Mutating a nanobody against L-rhamnose mutarotase

The target is L-rhamnose mutarotase from Eubacteriales: MIRIGRTARLKPDGLEGYQRLHTAVWPQIKEVLKKAGIRNYSIFCADGLLFSYYEVEERNLGQIEKMWAENQICAEWEAEADRFREPWNPQTSQDIWKDMEPVFYLE

The starting binder is a nanobody, numbered sequentially like the target: QVQLQESGGGLVQAGGSLRLSCAASGNTVSSYNMGWYRQAPGKEREFVAGIIINRQVAADSVKGRFTISRDNAKNTVYLQMNSLKPEDTAVYYCAAFKQFGPGVYWGQGTQVTVSS

Here is the predicted structure of the unmutated complex.
């Protein structure tokens, strides 16, 4: 089981729309996350930044990434969320999430 | 955008070794999660090994036998396959993708055949 942290930028005034979108997460998205074995999926916000956290078995990473990338419903969900998020470096990339380096862990 | 070209496949006897290469162009391999997948006739394409979120990962069926590595200077990813079994016979595909991003860039595939 590995722990993954990621961070993203909200657009100005994007928080309410982003929160509203997550009050009724599509059942198909929840099913994909459950089938992928993603646990403790949490998203936090402070100062216009999103922080996501989840846990997953390392051996499942390849299947999860393929499953998500090839699923049309997941693409539609990401498009809806992108209405409220913006890329970190829009001049060079359309990447929304930036991987966070783990610094400390205490079980 | 990235283009991927696999090489190194072929016929090998059980217990033997092969090294597959995936040369990338149009972008750097370090900008992507990189993976090897395989597809045997009549089966779905399955994950084999990858460098995902800067972690070297392998499917349980190949763990300890297959090793993925990356050479940034050559913009190439390798799959070292040791102790090959007939069950490893498949077309092997290189893939590049972003974590929870849309789409996967695939290579054309390279055939690996392991005889008894």
């Amino acid at each position: 089981m590995i722990r993954i942290g990621r961070t993203a930028r909200l657009k100005p005034d994007g928080l309410e729309g982003y929160q509203r979108l997550h009050t009724a997460v599509w059942p198909q998205i929840k099913e994909v996350l459950k089938k992928a074995g993603i646990r403790n999926y949490s998203i936090f916000c402070a100062d216009g930044l999103l922080f996501s956290y989840y846990e997953v078995e390392e051996r499942n990473l390849g299947q999860i990434e393929k499953m998500w990338a090839e699923n049309q419903i997941c693409a539609e969900w990401e498009a809806e969320a992108d209405r409220f998020r913006e890329p970190w470096n829009p001049q060079t990339s359309q990447d929304i999430w930036k991987d966070m380096e783990p610094v400390f862990y205490l079980e | 955008q990235v283009q991927l070209q696999e090489s190194g496949g072929g016929l090998v006897q059980a217990g033997g070794s092969l090294r597959l290469s995936c040369a990338a162009s149009g972008n750097t391999v370090s900008s992507y999660n990189m993976g090897w997948y395989r597809q045997a006739p009549g089966k779905e394409r399955e994950f084999v090994a990858g460098i995902i979120i800067n972690r070297q990962v392998a499917a349980d069926s190949v763990k300890g036998r297959f090793t993925i590595s990356r050479d940034n200077a050559k913009n190439t990813v390798y799959l070292q396959m040791n102790s090959l079994k007939p069950e490893d016979t498949a077309v092997y595909y290189c893939a590049a993708f972003k974590q929870f991003g849309p789409g996967v860039y695939w290579g054309q595939g390279t055939q690996v055949t392991v005889s008894s």

All structures and binding effects here are computed, not measured.

Q: In the binder's CDR3, V104 grazes target A69 and E70. Can you predict the consequence of V104F for target engagement?

A: Probably stronger engagement. F104 lies against target E65, K66 and A69, and binder F100 gains contact with E65. The ring likely covers helix surface that valine could scarcely reach. This mutant becomes the reference, the best design so far, on which further mutations are made.

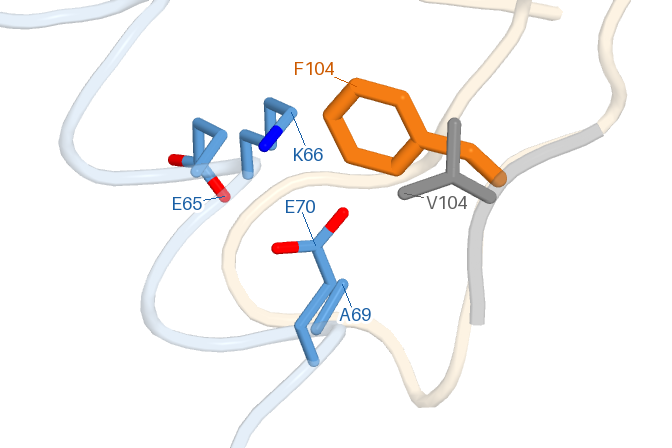
V104F with target E65, K66, A69 and E70, showing the old side chain in gray, the new in orange and the target in blue. The close-ups each come from a single predicted structure, whose polar contacts are dashed; the discussion ignores those that don't recur across predictions.

Q: Binder R55, in CDR2, touches target I2 and forms a salt bridge with E58. F100, in CDR3, nestles among target R6, I38, Y54, I64, E65 and W68. Does R55Y+F100D make a better or a worse binder?

A: A much worse one, by prediction, with no reliable bound structure. Losing the salt bridge and putting a charge into a largely hydrophobic pocket could each be responsible.

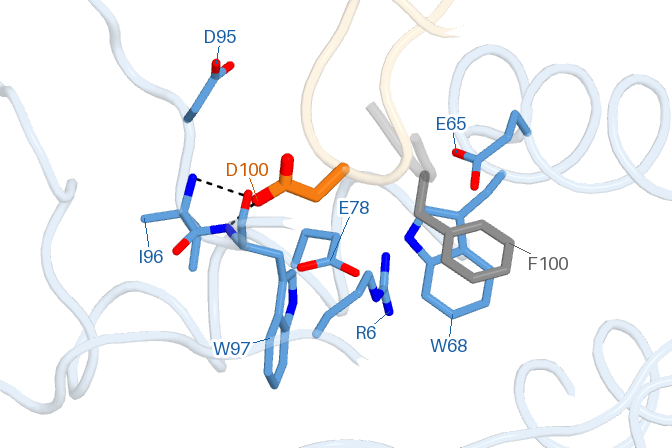
F100D with target R6, E65, W68, E78 and W97.

Q: Binder I53, in CDR2, rests on target I4, close to R55 and its bridge to target E58. Is I53Q+R55S neutral for binding?

A: No, it is predicted to be detrimental. Q53 keeps I4, reaches target D99 and hydrogen-bonds to the G5 backbone, but S55 only brushes target P102, and framework Y37 shifts its contacts. The gains apparently fail to offset the losses.

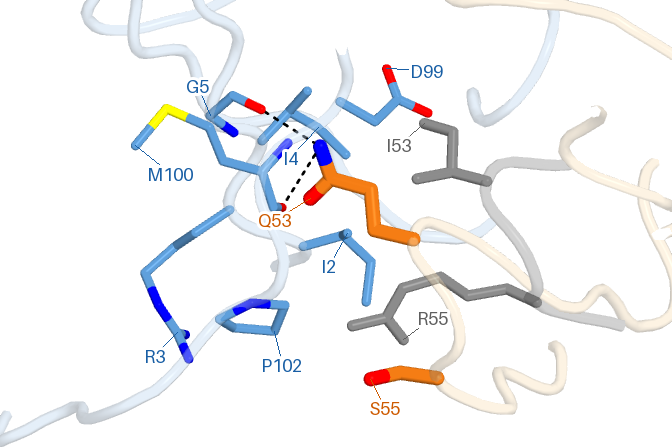
I53Q+R55S with target I2, I4, G5, D99 and P102.

Q: Binder A58, in CDR2, just reaches target R59, while R55 holds I2 and E58. Does R55V+A58P improve binding?

A: No, modelled binding is far worse. V55 has no lasting contact, P58 adds none, and binder V57 loses target E58. The missing arginine may matter, and proline may also strain the backbone.

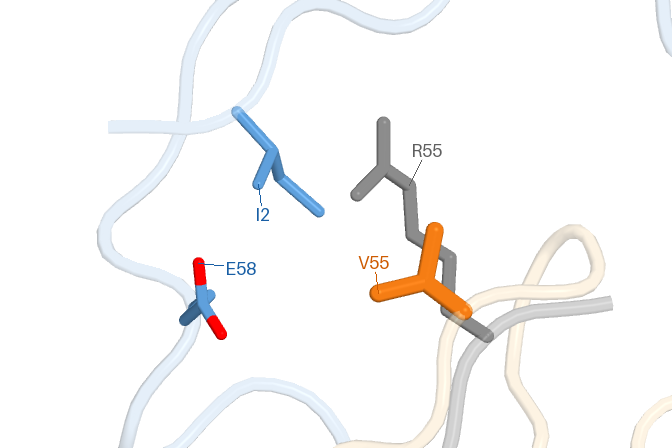
R55V with target I2 and E58.

Q: Binder F97, in CDR3, leans on target E65. Is the effect of F97W on affinity positive, negative or null?

A: Negative, in the prediction. W97 touches the same residue, so contacts do not explain the loss. The larger ring may fit less comfortably.

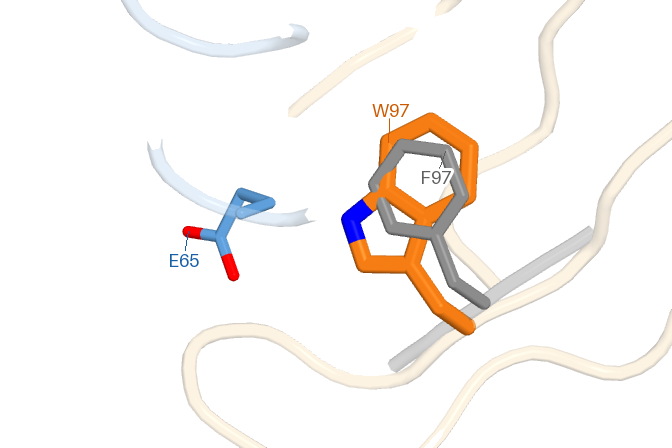
F97W with target E65.

Q: In CDR3, Q99 touches target R6 and E65 and hydrogen-bonds to Y54, while G101 skims E65, W68 and A69. What would Q99L+G101E do to engagement?

A: Probably weaken it greatly. Binder L99 meets target I4 and E65, with a backbone hydrogen bond to R6. Binder E101 contacts target W97 but sits near the similarly charged D95, and framework D60 loses its bridge to target R59. Repulsion is plausible, though neither mutation is isolated.

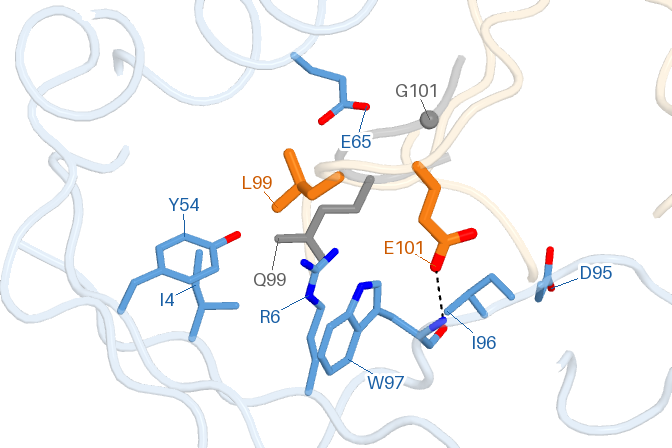
Q99L+G101E with target I4, R6, Y54, E65, D95 and W97.

Q: Binder R55 pairs with target E58, and Q99 bonds to target Y54. Would you judge R55L+Q99E a better or a worse binder?

A: Worse, as computed. L55 retains only a slight touch on target I2. Binder E99 still meets R6, but loses the Y54 bond and approaches target D99. Both mutations seem to worsen the charge match.

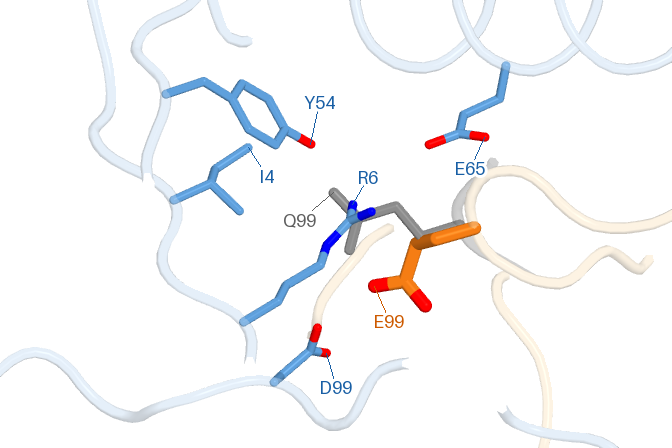
Q99E with target I4, R6, Y54, E65 and D99.

Q: Binder F97 rests on target E65, and G101 lies lightly along the same helix. Is F97K+G101I a neutral change?

A: No, it is expected to be very harmful, and no dependable pose emerges. Lysine may replace the ring poorly, or branched isoleucine may distort the loop.

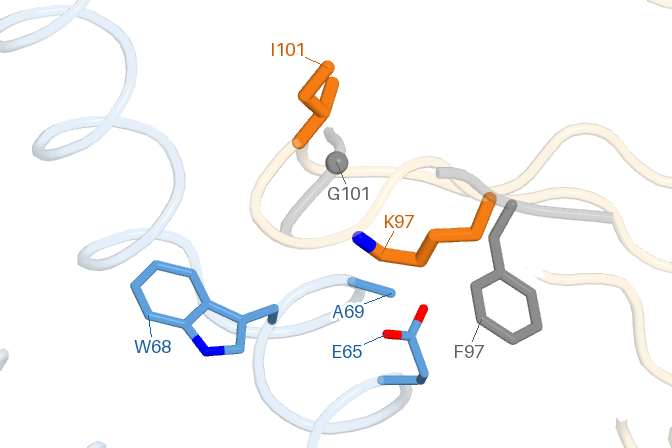
F97K+G101I with target E65, W68 and A69.

Q: Binder V57, in CDR2, touches target E58, and F100 fills the pocket by target I38, Y54 and W68. Does V57Y+F100D bind better?

A: No, predicted binding falls sharply, again without a trustworthy pose. Both mutants carrying F100D behave this way, which suggests the pocket rejects aspartate, although it is never tested alone.

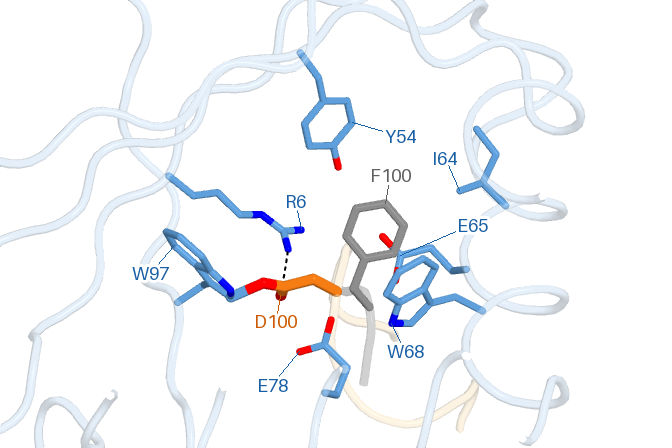
F100D with target R6, Y54, I64, E65 and W68.

Q: In CDR2, N54 hardly meets target E101, and A58 hardly meets target R59. Is the effect of N54K+A58Y positive, negative or null?

A: About null, in the model, so the reference stays. Binder K54 bridges to target E101 and V57 gains R59, but Y58 remains peripheral and F100 loses target R6. Gains and losses may cancel, and a salt bridge exposed to water often contributes little.

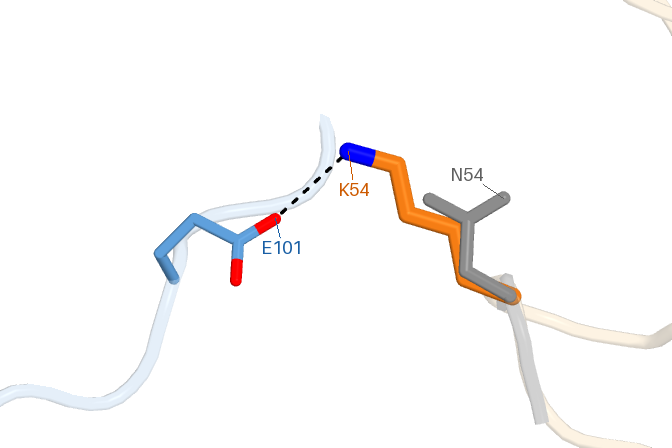
N54K with target E101.

Q: Binder P102, in CDR3, has only a glancing contact with target A69. What do you predict for P102M?

A: Probably weaker engagement. M102 reaches target D95 and W97, while binder Q99 loses E65. Proline's stiffness may support the loop's shape, which could be worth more than the added contacts.

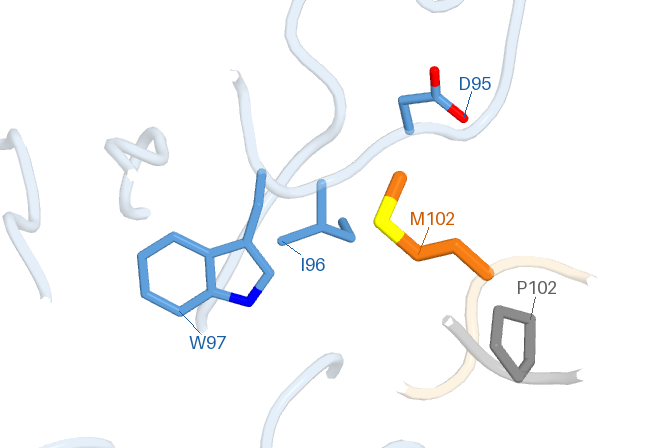
P102M with target D95, I96 and W97, with the old binder overlaid on the new pose.

Q: Binder F100 occupies the pocket, with a backbone hydrogen bond to target E65, and G101 barely engages the helix beside it. Is F100L+G101R a better or a worse binder?

A: Better, by prediction, and it becomes the reference. L100 keeps target I38, Y54, E65 and W68, and adds a backbone bond to W68. R101 forms salt bridges with target E78 and D82 and touches I96, despite the positive R85 nearby. Binder P102 gains target A75 and E78. Leucine likely preserves the hydrophobic anchor while arginine reaches an acidic patch, but their shares cannot be separated.

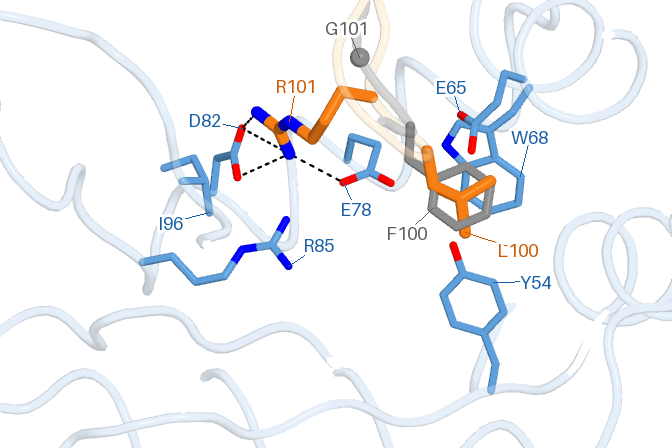
F100L+G101R with target Y54, E65, W68, E78, D82, R85 and I96.

Q: Binder Q99 now touches target R6, bonds to it through the backbone, and also hydrogen-bonds to Y54. Is Q99L alone neutral?

A: No, it is computed to be beneficial and joins the reference. L99 gives up the Y54 bond, keeps the backbone bond and contacts target I4, E65 and D99. Binder I53 and N54 gain contacts too. A compact hydrophobe seems to suit the surface by I4. This casts suspicion on G101E in the earlier pair, although the surrounding loop has since changed.

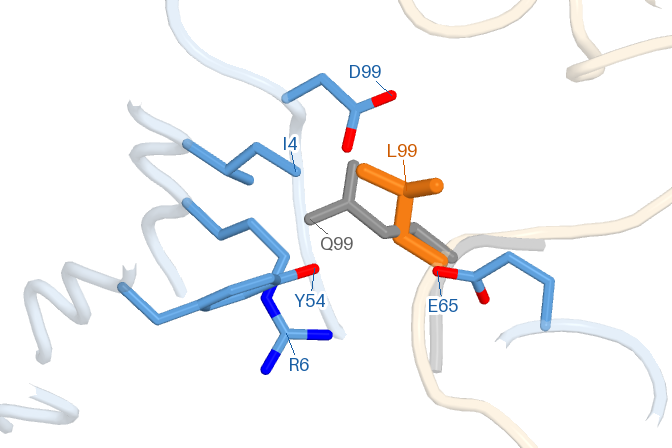
Q99L with target I4, R6, Y54, E65 and D99.

Q: Binder K98, in CDR3, forms a salt bridge with target D95. Does K98D help it bind?

A: No, it is predicted to bind worse. D98 only skirts target E65, Q94 and D95. Reversing the charge removes the bridge and leaves an acid among acids, the likely cause.

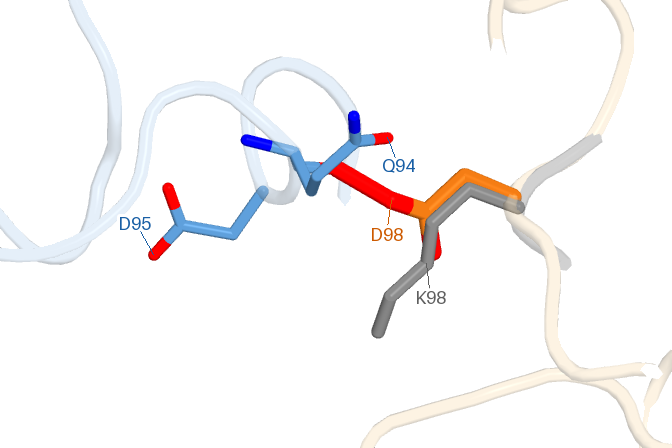
K98D with target Q94 and D95.

Q: Binder F97 still lies on target E65. Is the effect of F97Y on affinity positive, negative or null?

A: Negative, as modelled. Y97 keeps that contact, leaving no obvious explanation. Since tryptophan also loses, the site may prefer an unadorned phenyl ring.

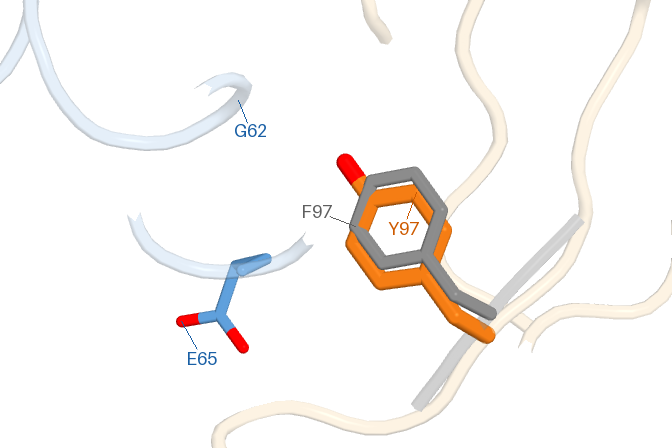
F97Y with target G62 and E65.

Q: Binder L99 sits against target I4, E65 and D99, and R101 bridges to E78 and D82. How would L99Y+R101N affect engagement?

A: Probably a large weakening. Y99 contacts target R6, E65 and W97, but loses I4 and the backbone bond. N101 holds nothing consistently, and framework Y37 and F47 lose contacts. Both the vanished bridges and the bulkier ring could contribute.

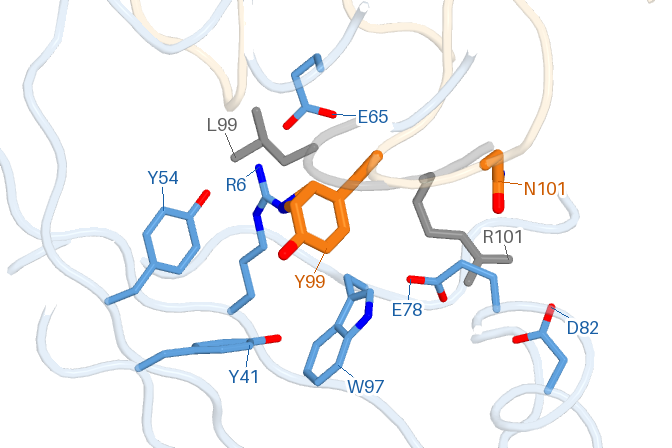
L99Y+R101N with target R6, Y54, E65, E78, D82 and W97.

Q: Binder Q56, in CDR2, makes no persistent target contact, and G103, in CDR3, grazes target A69. Does Q56L+G103E give a better or a worse binder?

A: A better one, by prediction, and both mutations are kept. Neither new side chain stays in contact with the target, though binder R101 gains target W97 and I53 loses I2. The contacts explain little; an indirect effect on loop shape is possible.

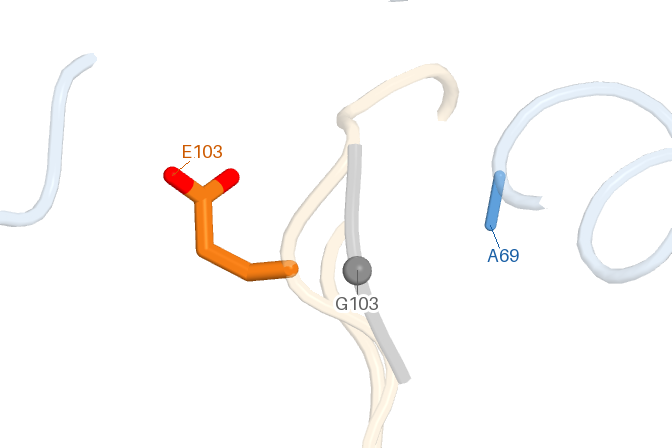
G103E with target A69.

The best design overall carries Q56L+Q99L+F100L+G101R+G103E+V104F and is predicted to bind far better than the start, with a confidently modelled interface: QVQLQESGGGLVQAGGSLRLSCAASGNTVSSYNMGWYRQAPGKEREFVAGIIINRLVAADSVKGRFTISRDNAKNTVYLQMNSLKPEDTAVYYCAAFKLLRPEFYWGQGTQVTVSS

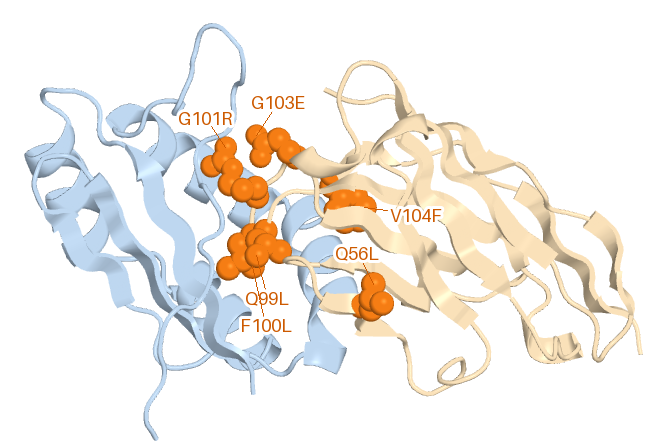
The final complex, with the target pale blue, the binder pale orange and the mutated side chains as orange spheres.

The predictions favor a binder whose CDR3 carries the interface with hydrophobic side chains and well-placed positive charges. They favor leucine at binder 99 against target I4, leucine or phenylalanine at 100 in the pocket by target I38, Y54 and W68, and phenylalanine at 97 and 104 along the helix bearing target E65. Binder K98 pairs with target D95, and R101 with E78 and D82. In CDR2, R55 pairs with target E58, and every mutant replacing it fares worse, though always with a second mutation. Framework Y37, R45, F47 and W106, never varied, support the site around target G62 and K66.

The predictions disfavor larger rings at binder 97, methionine in place of P102, and mutants with acids anywhere from 98 to 101. Glutamate at 103, clear of the target, is compatible with the best design.